The target is a NADAR family protein.

Target sequence: MQNAKVIDFFDGEWKYLSNFYGGPIIYNCLKYGTVEAAFQAQKTLLKNVQFEFTLMTAPQAKRAGRKVLLRRDWNEVKDKIMEDLVRLKFQIPKYREVLLSTGDAELVEGNWWKDTYWGVCAGIGHNKLGKILMKIRSELRRS

Starting nanobody, numbered sequentially along the chain: EVQLVESGGGLVQAGGSLRLSCVASGITIEDYSMAWYRQPPGNERDWVATITRSRTYYADSVKGRFTVSRDNAKNTLYLQMNSLEPEDTATYYCWDFRSRIWGQGTLVTVSS

Folding the sequences together gives this model.
Amino acid sequence: MQNAKVIDFFDGEWKYLSNFYGGPIIYNCLKYGTVEAAFQAQKTLLKNVQFEFTLMTAPQAKRAGRKVLLRRDWNEVKDKIMEDLVRLKFQIPKYREVLLSTGDAELVEGNWWKDTYWGVCAGIGHNKLGKILMKIRSELRRS
Amino acid sequence: EVQLVESGGGLVQAGGSLRLSCVASGITIEDYSMAWYRQPPGNERDWVATITRSRTYYADSVKGRFTVSRDNAKNTLYLQMNSLEPEDTATYYCWDFRSRIWGQGTLVTVSS
Repeated sequence: MQNAKVIDFFDGEWKYLSNFYGGPIIYNCLKYGTVEAAFQAQKTLLKNVQFEFTLMTAPQAKRAGRKVLLRRDWNEVKDKIMEDLVRLKFQIPKYREVLLSTGDAELVEGNWWKDTYWGVCAGIGHNKLGKILMKIRSELRRS
Repeated sequence: EVQLVESGGGLVQAGGSLRLSCVASGITIEDYSMAWYRQPPGNERDWVATITRSRTYYADSVKGRFTVSRDNAKNTLYLQMNSLEPEDTATYYCWDFRSRIWGQGTLVTVSS
């Protein structure tokens, strides 16, 4: 395969690949504005704290999520939770169409804020969000 | 073979301006995101600016003073640096997200 296309930042026409855009997300009987808000809320098992995130924008949720007392099993569950939330988002026809329109492109969450777990910064990172998106893209094609 | 060659560095007094260039070969810069980083003497490499197909992004320390741009016809990335401060002294590198390579760098020294 010659020049495989890469989508390396989730902005502009690709902004809906970002967890900061698109929703609502209904998860465990709560309605969040974005995947980001839903994800940050899952850092705790306390329903009253999770409810606060339903009222937040993505930037607010990211800031608030840094202050949450983490559930004991967070590192064991966070990847599955992210995948489940992203899957819910891309069942919505508008966002499904955007994801499918990426064709076979490699999806990379490029960033400068040093997120090397979910994305890639300066050539370093696991790109777990990008991998989740590509997995879900493949699932959607089979449906 | 992909190559990135930075140029335009030099010695400048505080308050002055410089324009850095990064000439790319082996790739078409229009298609991909590119960035400027800098490494101050004795310190780690810090992010300066990124240009995507859609927009530009800047570190807080350089907002309003630096402008990243590209000339797709010349396959060249630029960094216009105004109101330079001694803290801007560093080796400046361009970075290409697709090939994941660095240029060799160009030194900027800002004297007080």

Every structure and ranking here comes from computer prediction, with no laboratory measurement behind it.

Q: The starting design is the first reference. Its CDR1 residue S33 hydrogen-bonds to target D8 through both backbone and side chain. What does S33I do?

A: It ranks far worse, and no reliable binding pose emerges. Isoleucine is branched and nonpolar, probably a poor neighbor for an aspartate.

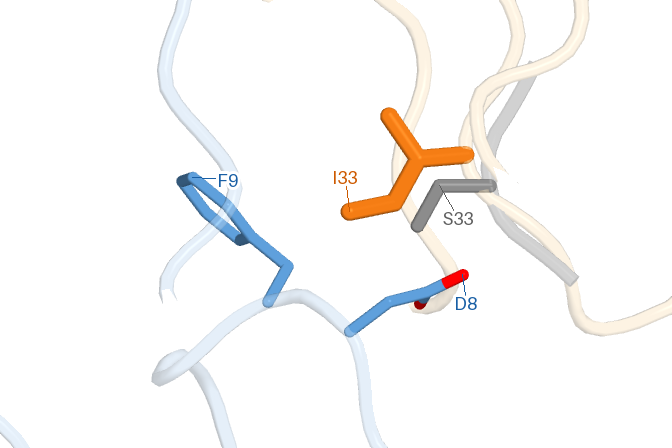
S33I beside target D8 and F9, with the old side chain gray, the new one orange and target residues blue. In every panel, a dashed line is a polar contact in that particular model; the discussion ignores those that don't recur across predictions.

Q: In CDR2, S54 only grazes target D11, G12 and E13. How does S54T compare?

A: The design ranks worse. T54 hydrogen-bonds to target D11 and rests against G12, so the contacts do not explain the decline.

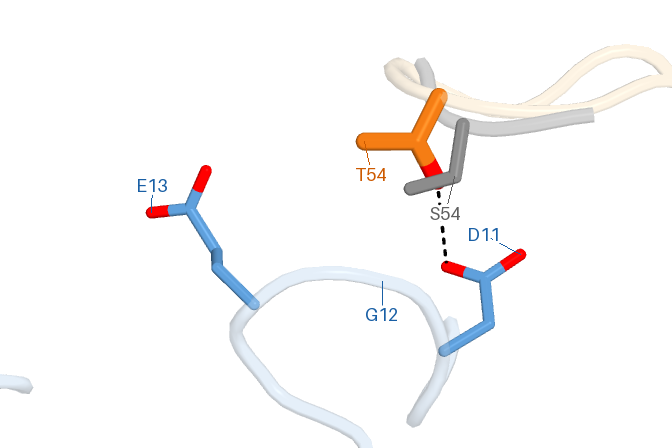
S54T with target D11, G12 and E13.

Q: CDR2 residue Y57 hydrogen-bonds to target D11 and lies against W112. What happens with Y57R?

A: This mutation ranks far worse and leaves the pose uncertain. Arginine could in principle pair with the aspartate, but a flexible, charged chain is probably no substitute for tyrosine's ring and hydroxyl.

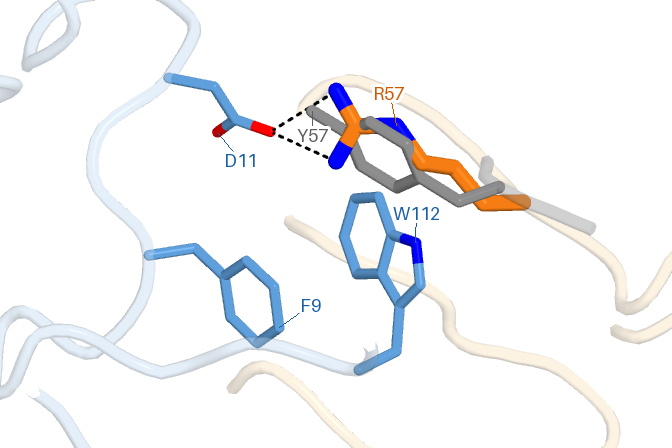
Y57R with target F9, D11 and W112.

Q: Binder S33 is hydrogen-bonded to target D8. How does S33G fare?

A: It ranks worse, with no dependable pose. Glycine has no side chain to offer the aspartate and may loosen the loop, which suggests that a polar side chain matters here.

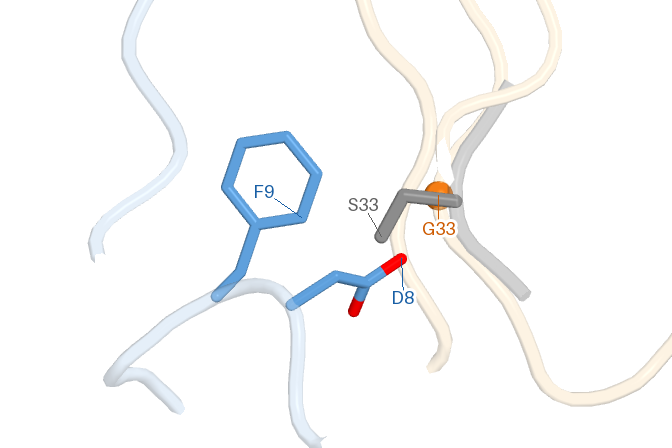
S33G with target D8 and F9.

Q: In CDR3, R100 forms a salt bridge with target E106. What follows from R100V?

A: The design ranks better and becomes the reference. V100 makes no consistent target contact, but binder R98 takes over the bridge to E106, while binder R53 hydrogen-bonds to the target's V6 backbone and binder S54 to D11. Removing the long arginine may let neighboring residues settle more favorably.

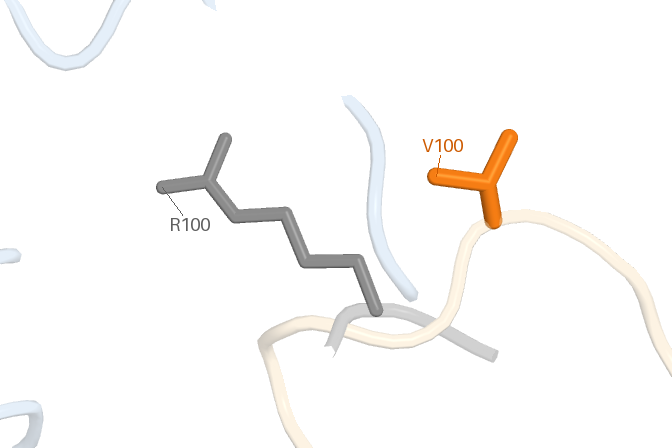
R100V, with the old binder laid onto the new pose and no target residue near enough to draw.

Q: CDR1 residue Y32 leans on target V6. What is the effect of Y32H?

A: It ranks far worse. H32 merely brushes target D8. Binder R53 leaves the target's V6 backbone for a salt bridge with E13, and binder R98 leaves E106 for D8 and the V6 backbone. The smaller, more polar ring may support the original arrangement less well.

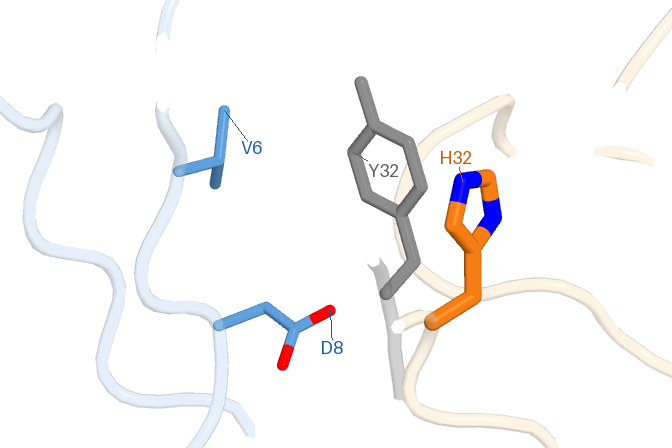
Y32H with target V6 and D8.

Q: W95, in CDR3, covers target A122 and G123. Where does W95I rank?

A: Better, so the reference now carries W95I/R100V. I95 touches A122 but no longer G123. A compact hydrophobic side chain may fit more easily against this target loop.

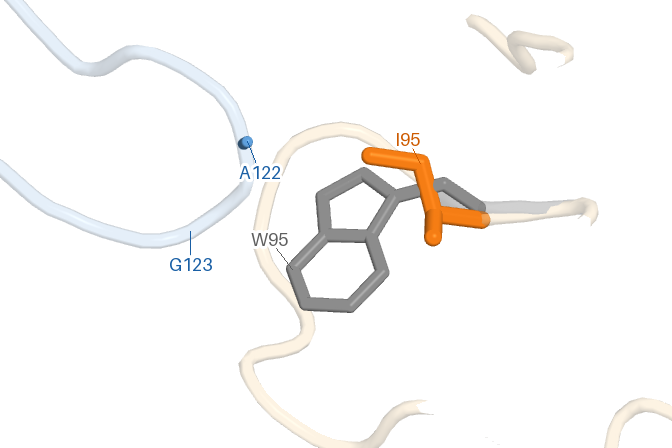
W95I with target A122 and G123.

Q: Binder Y57 has its hydroxyl on target D11 and its ring on W112. What does Y57V do?

A: The result ranks far worse. V57 still touches W112 but cannot make the bond to D11. Binder R55 gains a salt bridge with D11, while binder F97 loses a backbone hydrogen bond with target G123. Hydrophobic contact alone seems insufficient at position 57.

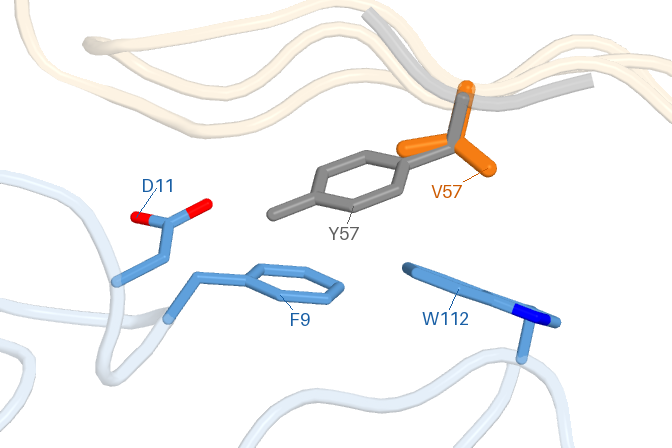
Y57V with target F9, D11 and W112.

Q: Binder Y32 rests on target V6. What comes of Y32F, which removes its hydroxyl?

A: The ranking is about level, and the reference keeps tyrosine. F32 only skims target V6 and D8, so neither the hydroxyl nor close packing on V6 appears essential.

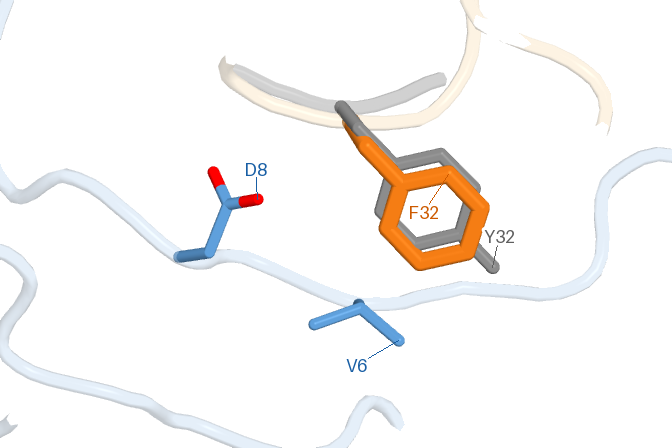
Y32F with target V6 and D8.

Q: With I95 now in the reference and binder Y32 still against target V6, how does Y32H fare?

A: It ranks worse. H32 has no lasting target contact, and the pose shifts. Binder T50, F97 and R98 gain contacts with target W112, A122 and D8, respectively, but binder S33 loses its bonds to D8, and F97 its backbone bond to G123. Since phenylalanine is tolerated, a larger, less polar ring may help hold CDR1 in place.

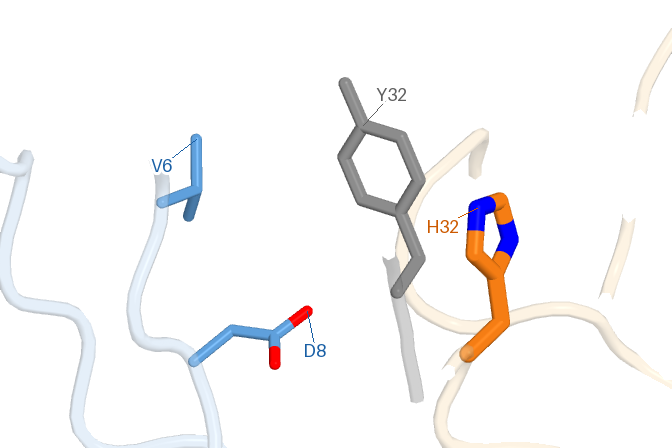
Y32H with target V6 and D8.

Q: In CDR2, T52 nestles against target F9 and D11 and hydrogen-bonds to D11. What about T52Y?

A: This round ranks far worse and yields no trustworthy pose. Tyrosine keeps a hydroxyl, but at the end of a bulky ring that probably cannot fit where threonine sits.

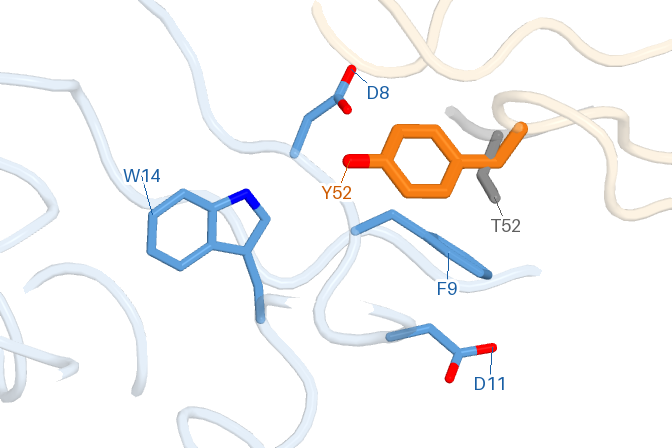
T52Y with target D8, F9, D11 and W14.

Q: Binder S33 hydrogen-bonds to target D8 and, in this reference, also touches F9. How does S33N compare?

A: It ranks better, making S33N/W95I/R100V the reference. N33 keeps a side-chain bond to D8, though the backbone bond and F9 contact go. Binder T50 and F97 now meet target W112, and binder V100 reaches A122. Binder S54 lets go of D11, I95 of A122, and F97 of the G123 backbone. The amide may satisfy the aspartate, as isoleucine and glycine cannot, while allowing closer packing elsewhere.

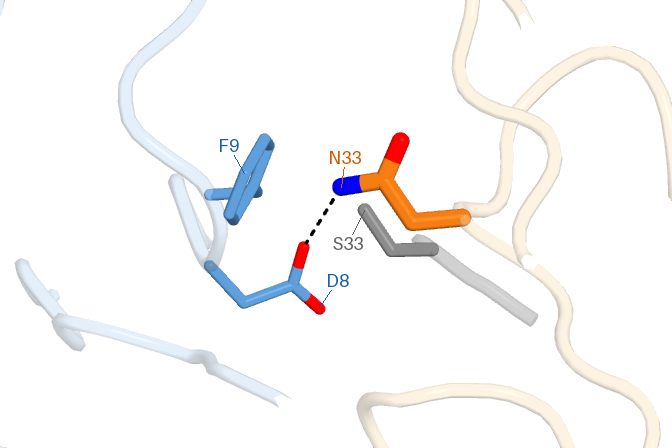
S33N with target D8 and F9.

Q: Binder T52 sits against target F9 and D11, hydrogen-bonded to the latter. What happens with T52L?

A: The design ranks far worse. L52 touches target F9, D11 and W112 but makes no hydrogen bond. Binder Y57 loses its hold on F9 and D11, and binder F97 leaves D8, although binder N33 and S54 gain contacts with F9 and D11, respectively. Together with the tyrosine result, this suggests that the site needs a small polar residue.

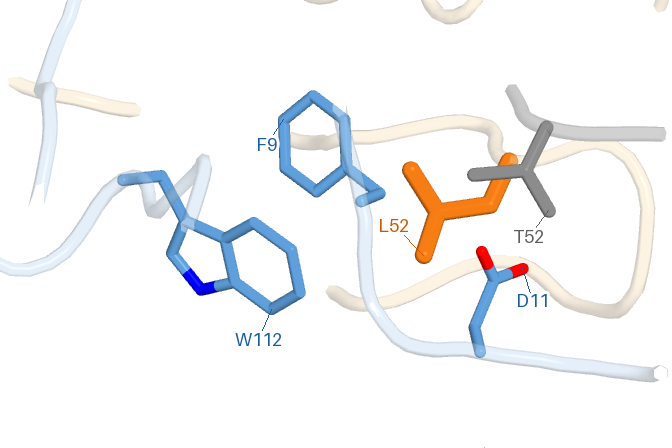
T52L with target F9, D11 and W112.

Q: CDR3 residue S99 has no regular contact with the target. What does S99I do?

A: The ranking is essentially unchanged, so serine stays. I99 also remains clear of the target, which probably explains the tolerance, although binder I95 regains contact with target A122.

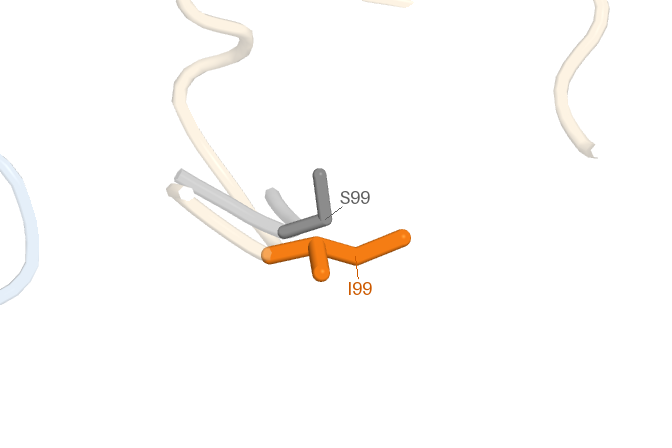
S99I, with no target residue near enough to draw.

Q: Binder V100 now lies against target A122 and G123. What follows from V100R, a return to the starting residue?

A: It ranks far worse. R100 hydrogen-bonds to the G123 backbone, but valine's packing is gone, and binder F97 loses contact with target D8 and W112. Both rounds at this position suggest that a long, charged side chain hampers the fit of CDR3.

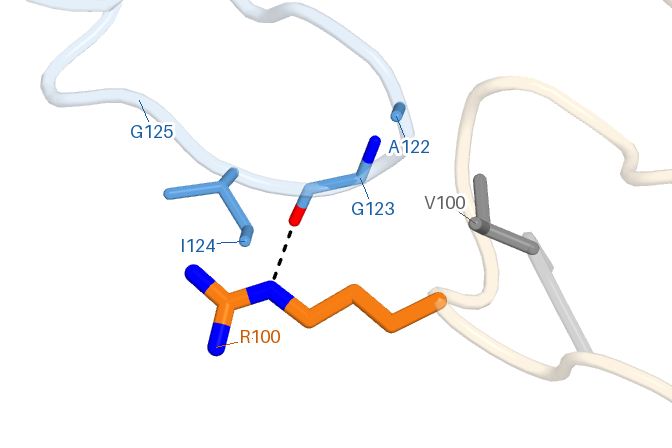
V100R with target A122, G123, I124 and G125.

Q: Binder Y57 spans target F9 and W112 and hydrogen-bonds to D11. How does Y57T fare?

A: This mutation ranks far worse, and the pose cannot be placed with confidence. Threonine has a hydroxyl but lacks the reach and aromatic surface. Taken with arginine and valine, it suggests that position 57 needs ring and hydroxyl together.

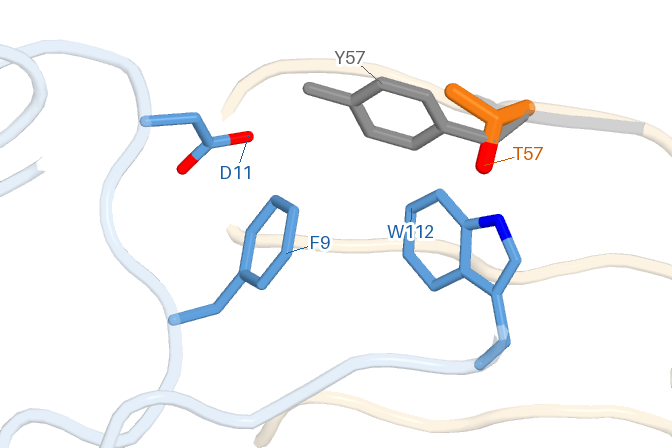
Y57T laid onto the earlier design's pose, with target F9, D11 and W112.

The best design overall is S33N/W95I/R100V, which ranks far better than the start and has a confidently predicted interface.

Final sequence: EVQLVESGGGLVQAGGSLRLSCVASGITIEDYNMAWYRQPPGNERDWVATITRSRTYYADSVKGRFTVSRDNAKNTLYLQMNSLEPEDTATYYCIDFRSVIWGQGTLVTVSS

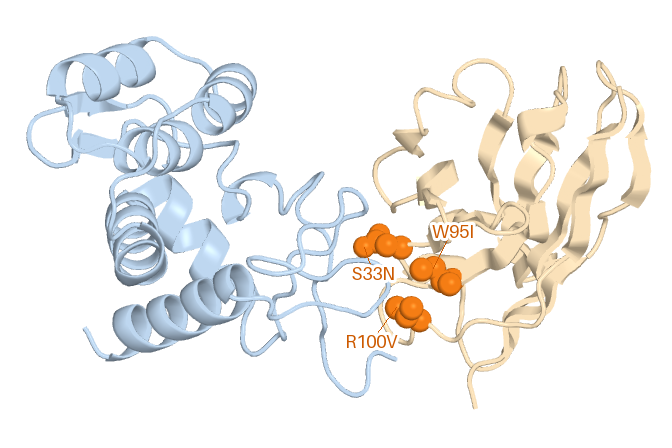
The final complex, with the target pale blue, the binder pale orange and side chains that differ from the start as orange spheres.

The predictions favor a binder that pairs the target's loop aspartates with neutral hydrogen-bond donors and covers the nonpolar surface nearby. Target D8 is best served by asparagine at binder position 33. Target D11 and F9 call for a small threonine at 52 and a tyrosine at 57, whose ring also reaches target W112.

Binder W47, T50 and F97 add packing on W112, with F97 also touching target D8, F9 and G110, while binder R98 lies against target V6. Binder Y37, V100 and W102 cover target A122. Of these binder positions, only 100 is varied, and there, as at 95, a compact hydrophobic residue is preferred. Binder position 32 accepts tyrosine or phenylalanine, and 99 tolerates serine or isoleucine.

The predictions argue against isoleucine or glycine at binder position 33, histidine at 32, bulk at 52, threonine at 54, replacing Y57, and arginine at 100. An added salt bridge or hydrogen bond does not by itself make a design rank better.